The target is a PTS EIIA type-2 domain-containing protein from unclassified Acidobacteriota, possibly a single domain of it: MSSCSARQPPTRSASCTSGGTGATASSPRSSDRPPRGPNVRLNLLLAPANIFLDIPARTREEVLVYVAEQLERAGVVKRSMELVDLLLDRERLGATVVGEDTAIPHCKVPGLHGIVAAFARVSEPIQFGPEGETARLFFFVLSPEEQPAAHLQVLANIARLLRKPQVRQLFESAHDAEALAAGLVRAEAHA

The starting binder is a nanobody of 121 residues: QVQLVESGGGLVQAGGSLRLSCAASGRITDDDVMGWFRQAPGKEREFVAVVDELIGLRDYAHSVKGRFTISRDNAKNTVYLQMNSLKPEDTAVYYCAVVKAGGGGYSRLYWGQGTQVTVSS

In silico complex, binder last:
Amino acid sequence: MSSCSARQPPTRSASCTSGGTGATASSPRSSDRPPRGPNVRLNLLLAPANIFLDIPARTREEVLVYVAEQLERAGVVKRSMELVDLLLDRERLGATVVGEDTAIPHCKVPGLHGIVAAFARVSEPIQFGPEGETARLFFFVLSPEEQPAAHLQVLANIARLLRKPQVRQLFESAHDAEALAAGLVRAEAHA
Amino acid sequence: QVQLVESGGGLVQAGGSLRLSCAASGRITDDDVMGWFRQAPGKEREFVAVVDELIGLRDYAHSVKGRFTISRDNAKNTVYLQMNSLKPEDTAVYYCAVVKAGGGGYSRLYWGQGTQVTVSS
């Protein structure tokens, strides 16, 4: 299955109940359609196929390789080791660990057609920062070079969600990818 | 709604410094993420810097790391970009951006009008 960036258009289902897909294409002739920024909610980007729970990685490099290989296998990226290099290059400029055993590995990927989010969890914290910082939750954000604003929005949304204890608990303890994805939909609906 | 007003741009010699300011007229809290972008002539808008104070997230574009510093002054509802060791390739219109959480899990991106920075050799 090709799990690349293709998604249902983001809509508020209650207000767009009709076939409002054309309305989401910014048809501004109606005064009842206020302008808004792009919808980059994590639940819409993080498909169950990109959720990897309790992976068999014990080092930073092993986490990056595992996820990159899964994304290559799924056809989301073309060359996993090129992705690993990009992620490591970004880490060397400043660690992406953000505390509470969480990291947000991210980079721009040449040739990528849309933003890709992925999540990985390991059972035991691993060293992920130069000052001995550890992580067991990893939120990956891969962005095309042409979408820097969407990249910012996705990173901001992840950070905002992780400030909520119930969201952090979901990522720490969900039993499977579908359960996690469903829980995330509910959590963002209440945000 | 949030209105963002950048200031501090101008003409500066290579090697010089400028400090950009972005004052927000709306409600900006630590839950909101602020950042800077820039657009050089003939190029697409590119990320420069971001700060999320509540979790300590700061990130910079490779081209500016070590030379630029983003900061906030919560009392003034203002974000700053300190730009040191400026190079001609830093010439661009600089835009402030704010990401606010919206209802239903949406986030909204607001842009300022931009301020021109020109670095002469």

The site centers on a target helix bearing Ala149, Leu152, Gln153, Ala156, Asn157, Ala159, Arg160 and Arg163, with Arg41, Arg90 and His106 nearby. The nanobody meets it with all three CDR loops and part of its framework, numbered sequentially along the chain. All structures and binding changes described here come from a computational model, and none has been measured.

Mutant G104V/Y106I has lower predicted affinity than the parent sequence, which at this stage is the starting binder. In the parent's CDR3, the Gly104 backbone hydrogen-bonds to target Arg41, and Tyr106 lies against target Arg36, Asn39 and Arg41. Two β-branched side chains may restrict this loop, but the mutant cannot be placed reliably, so its contacts are unknown.

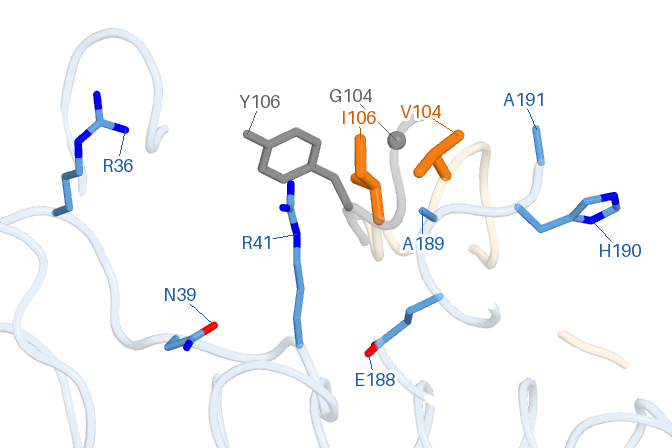
G104V/Y106I near target Arg36, Asn39 and Arg41, with old side chains gray, new ones orange and target residues blue. Throughout, dashed lines are the polar contacts of just the one model drawn; the text counts only contacts that most of the models share.

With G103I/G105V, predicted affinity is lower. Both CDR3 glycines are peripheral: Gly103 grazes target Ala191, and Gly105 skims target Arg41, Arg160, Glu188 and Ala191. No dependable complex emerges, and the old contacts explain little. Glycine may matter here for the backbone angles it allows.

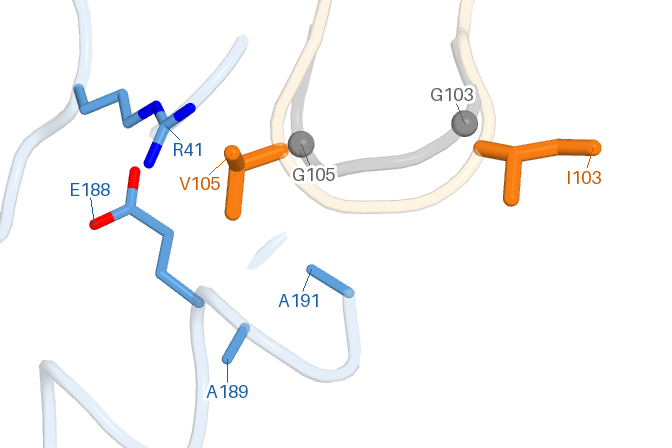
G103I/G105V with target Arg41, Glu188 and Ala191.

L57Y/G104A also lowers predicted affinity. Leu57 in CDR2 has only a glancing contact with target Val98, and alanine could in principle keep the backbone bond from position 104 to target Arg41. With the mutant's orientation uncertain, the cause remains open.

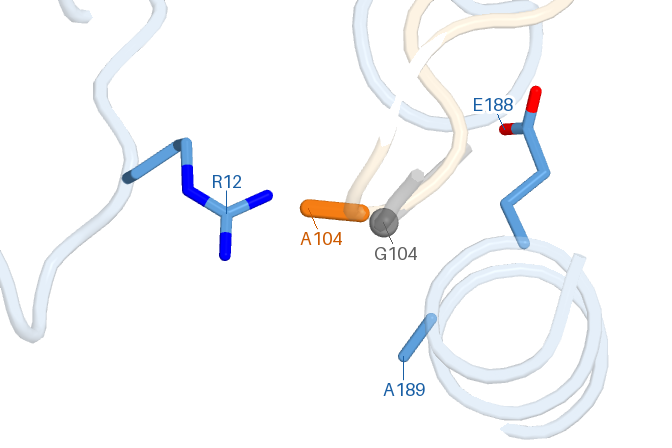
G104A laid onto the parent's pose, near target Arg12, Glu188 and Ala189.

For G105S/L109F, predicted affinity falls. Serine takes some freedom from CDR3, while phenylalanine enlarges a side chain that rests on target Ala149 and Gln153. The model settles on no clear arrangement, and either substitution could be responsible.

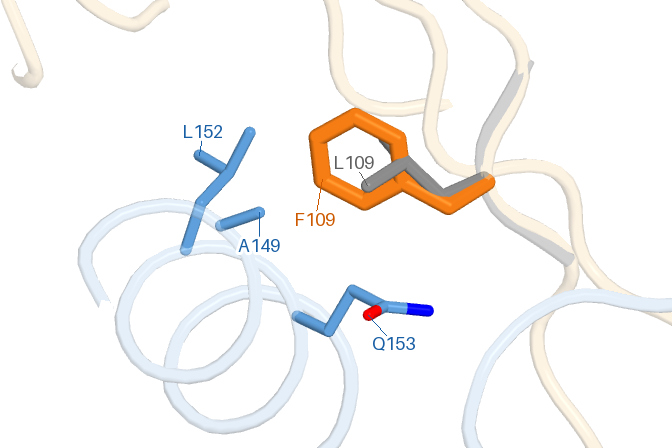
L109F laid onto the parent's pose, beside target Ala149, Leu152 and Gln153.

Combining G103I/S107L gives lower predicted affinity and an unreliable structure. Binder Ser107 hydrogen-bonds to target Asn157, which a leucine side chain cannot do, and leucine may be too bulky so near the helix. The mutant shares G103I with an earlier loss, however, so position 107 cannot be judged alone.

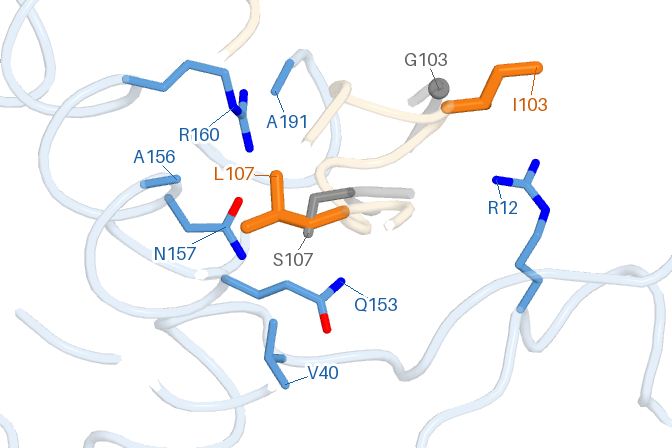
G103I/S107L laid onto the parent's pose, with target Gln153, Asn157, Arg160 and Ala191.

Predicted affinity is lower for G104E/S107R. Long, charged side chains replace the small binder residues that bond to target Arg41 and Asn157. Glutamate might be repelled by target Glu188 and arginine by target Arg160, although there is no trustworthy model of the complex to confirm either.

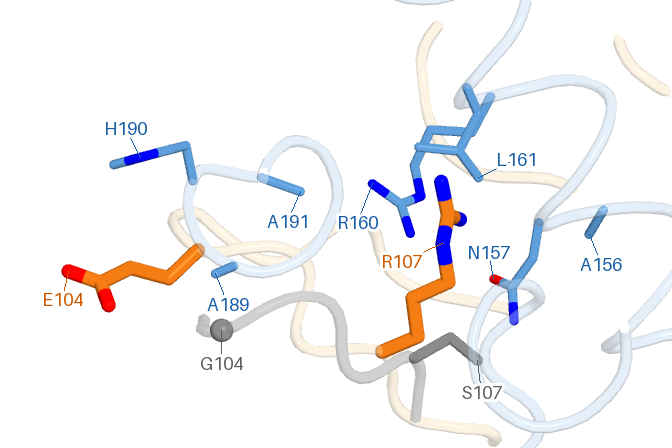
G104E/S107R laid onto the parent's pose, with target Asn157, Arg160 and Ala191.

Mutant D59R/Y106P is lower in predicted affinity, and its placement is unresolved. Binder Asp59 forms a salt bridge with target Arg90 and a hydrogen bond with target His106, so reversing its charge probably turns attraction into repulsion. Proline simultaneously removes the tyrosine ring and constrains the CDR3 backbone.

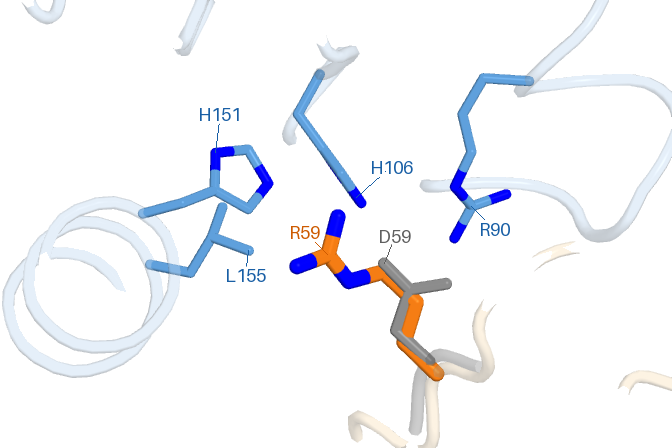
D59R laid onto the parent's pose, near target Arg90, His106 and Leu155.

D31W/G105N reduces predicted affinity. Asp31 in CDR1 pairs with target Arg163, and tryptophan trades that charge for a large ring. The complex is too uncertain to interpret, but Gly105 has now been replaced by three different residues, each in a mutant that scores below the parent.

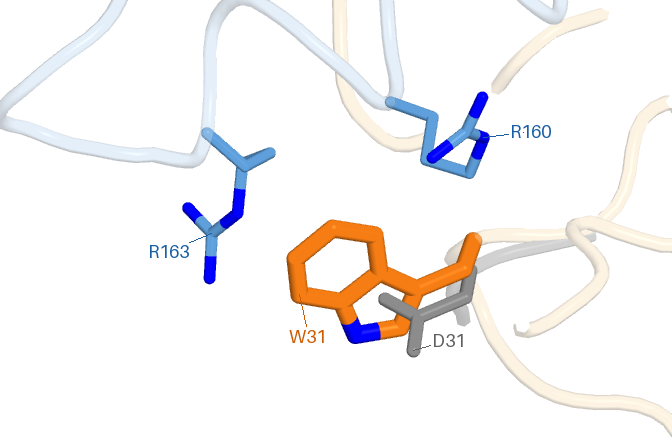
D31W with target Arg160 and Arg163.

D52R/L109F yields lower predicted affinity, again without a convincing binding mode. Asp52 in CDR2 just reaches target Ala159, on a nonpolar stretch of helix bordered by arginines, which is plausibly a poor home for a positive charge. The role of binder Phe109 cannot be separated out. The starting binder remains the parent sequence.

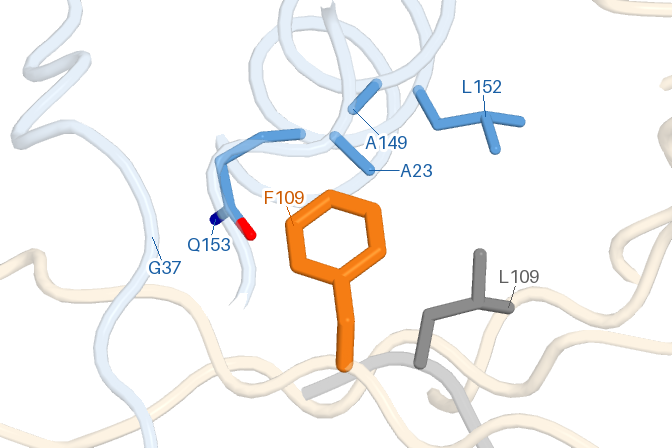
L109F with target Ala149, Leu152 and Gln153.

With D31T/D52F, predicted affinity is higher. Where binder Asp52 hardly met the helix, Phe52 covers target Leu155, Ala156 and Ala159. Their hydrophobic surface should suit an aromatic ring better than either aspartate or arginine. Binder Thr31 gives up the salt bridge to target Arg163 but stays against that residue, and as the nanobody shifts, its Asp30 takes over the pairing.

The binder's Gly105 backbone also gains a hydrogen bond to target Asn157. In exchange, binder Ile55 leaves target Ala159, binder Asp59 loses its bond to target His106, and binder His62 leaves target Leu93. The new packing is a plausible source of the gain, though the substitutions are not tested separately. This mutant becomes the parent sequence.

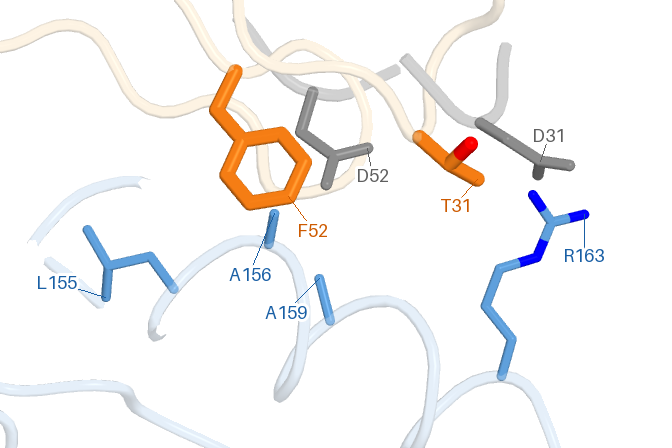
D31T/D52F against target Leu155, Ala156, Ala159 and Arg163.

G104N/Y106L leaves predicted affinity essentially unchanged. In a shifted complex, binder Asn104 lacks the glycine's backbone bond to target Arg41 and only brushes target Glu188 and Ala191. Binder Leu106 meanwhile settles against Arg41, which the tyrosine scarcely reaches in this parent. The effects may offset each other, and Gly104 is evidently replaceable in this setting. Neither substitution is kept.

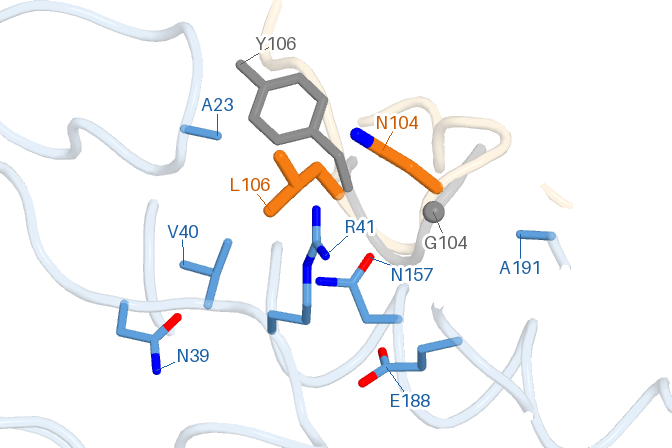
G104N/Y106L with target Asn39, Arg41, Glu188 and Ala191.

Predicted affinity for I55L/Y106V is about that of the parent. Binder Ile55 contacts target Val98, whereas Leu55 lies against target His106 and Leu155 and makes a backbone hydrogen bond to target Arg90. The nanobody moves, its Leu54 loses target Ala159, and its Val106 is as marginal as the tyrosine. Contacts seem to be redistributed without net benefit, and the parent stands.

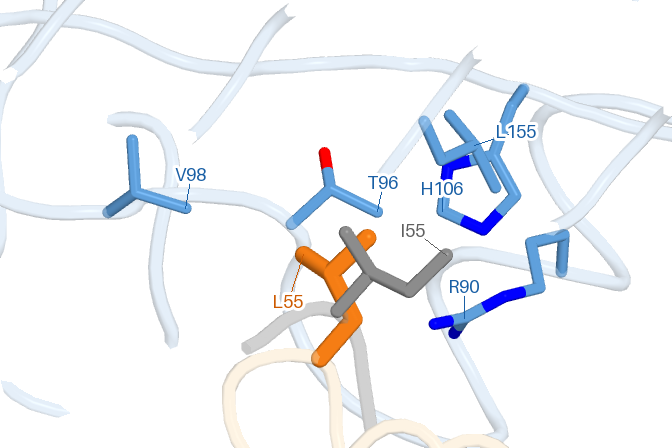
I55L with target Arg90, Val98, His106 and Leu155, the old binder laid onto the new pose.

A101V/L109Y makes no appreciable difference to predicted affinity. Binder Ala101 rests on target Arg160, while Val101 bonds to it through the backbone and touches target Gln153 and Asn157. Binder Tyr109 hydrogen-bonds to Gln153, which leucine only grazes in this parent.

The accompanying shift gives binder Thr31, Ile55 and Leu57 new contacts with target Ala159, Arg90 and Leu152, respectively. It also breaks the bond from binder Gly105 to target Asn157 and parts binder Leu54 from Ala159. Gains and losses appear to cancel, and the mutant is set aside.

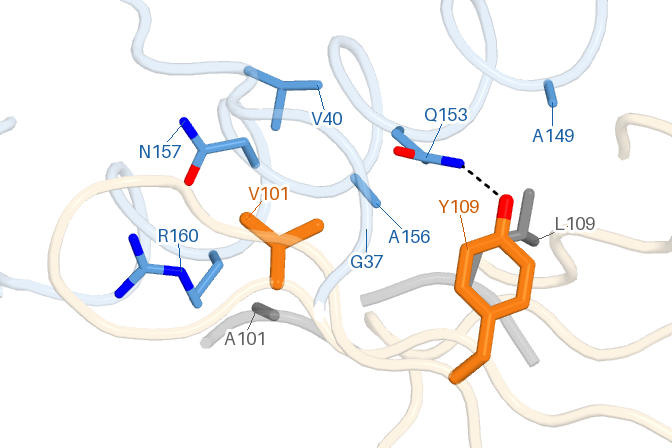
A101V/L109Y beside target Ala149, Gln153, Asn157 and Arg160.

S107A/L109F raises predicted affinity. In the parent, binder Ser107 now bonds to target Gln153 through both side chain and backbone. Alanine drops the hydroxyl yet keeps the backbone bond and close contact, suggesting that small size matters more than polarity, in keeping with the losses involving leucine and arginine. Binder Phe109 lies against target Ala149 and Gln153 more fully than leucine does, and a shift brings binder Thr31 onto target Ala159.

L109F appears in two earlier losses, so its value may depend on the accompanying substitution or on the altered parent. Both substitutions pass into the new parent sequence.

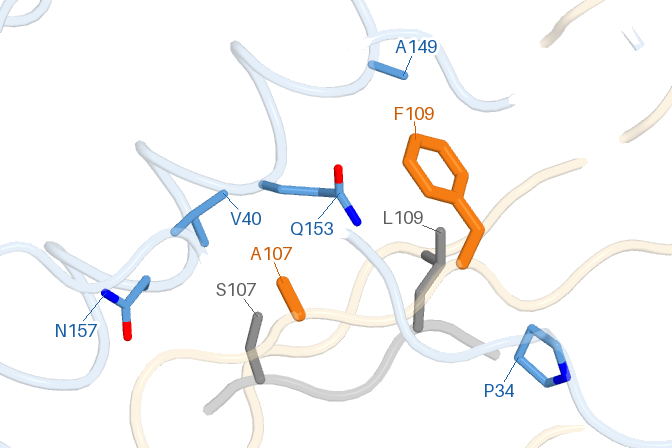
S107A/L109F with target Ala149, Gln153 and Asn157.

For G56N/Y106L, predicted affinity is higher. Asn56 in CDR2 retains the glycine's backbone bond to target Arg90, while adding contact with target Gly94 and a hydrogen bond to the backbone of target Ala95. An amide side chain is well suited to the exposed peptide groups of such a loop.

Binder Tyr106, which in this parent touches target Arg36 and hydrogen-bonds to target Asn39, gives way to a leucine that merely skirts target Val40, Arg41 and Asn157. As the complex adjusts, binder Ala107 gains a backbone bond to Asn157. The contacts point toward Asn56 as the source of the gain, but no mutant isolates it, and both substitutions are retained.

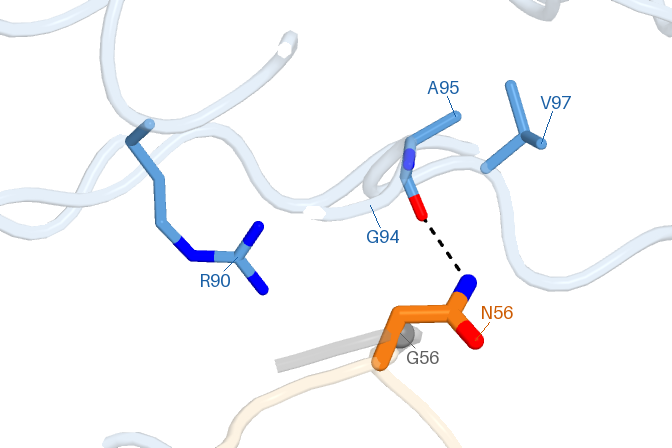
G56N with target Arg90, Gly94, Ala95 and Val97.

The best design overall is D31T/D52F/G56N/Y106L/S107A/L109F, with a confidently modelled interface and far higher predicted affinity than the starting binder: QVQLVESGGGLVQAGGSLRLSCAASGRITDTDVMGWFRQAPGKEREFVAVVFELINLRDYAHSVKGRFTISRDNAKNTVYLQMNSLKPEDTAVYYCAVVKAGGGGLARFYWGQGTQVTVSS

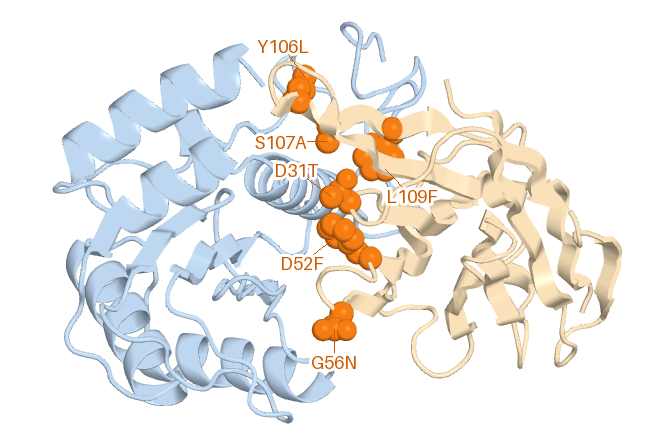
The whole final complex, with the target pale blue, the binder pale orange and side chains that differ from the start as orange spheres.

Against this target, the predictions favor hydrophobic coverage of the central helix. Binder Phe52 covers target Leu155 and Ala156, binder Val33 and Val50 meet target Leu152, and binder Phe109 lies over target Ala149 and Gln153. Binder Ile55 extends this surface to target Val98, Ile104 and His106, and leucine there fares comparably in the one mutant tested.

Around that core, they favor acidic side chains facing the target's basic ones, with binder Asp30 paired to Arg163 and binder Asp59 now paired to Lys108. A compact threonine fits at binder position 31, and an amide at 56 reaches the target loop at Ala95. CDR3 hydrogen-bonds through its backbone, with Ala101, Gly104, Gly105 and Ala107 engaging target Arg160, Arg41, Asn157 and Gln153. Small residues suit this stretch, while position 106 tolerates tyrosine, leucine or valine.

The predictions discourage arginine at binder positions 52 and 59, tryptophan at 31, proline at 106, large side chains at 107, and replacement of Gly103 or Gly105. Gly104 is also safer kept, with only asparagine appearing in a mutant that holds its predicted affinity. These cautions are tentative, because they rest on paired substitutions in the starting binder whose complexes could not be modelled reliably.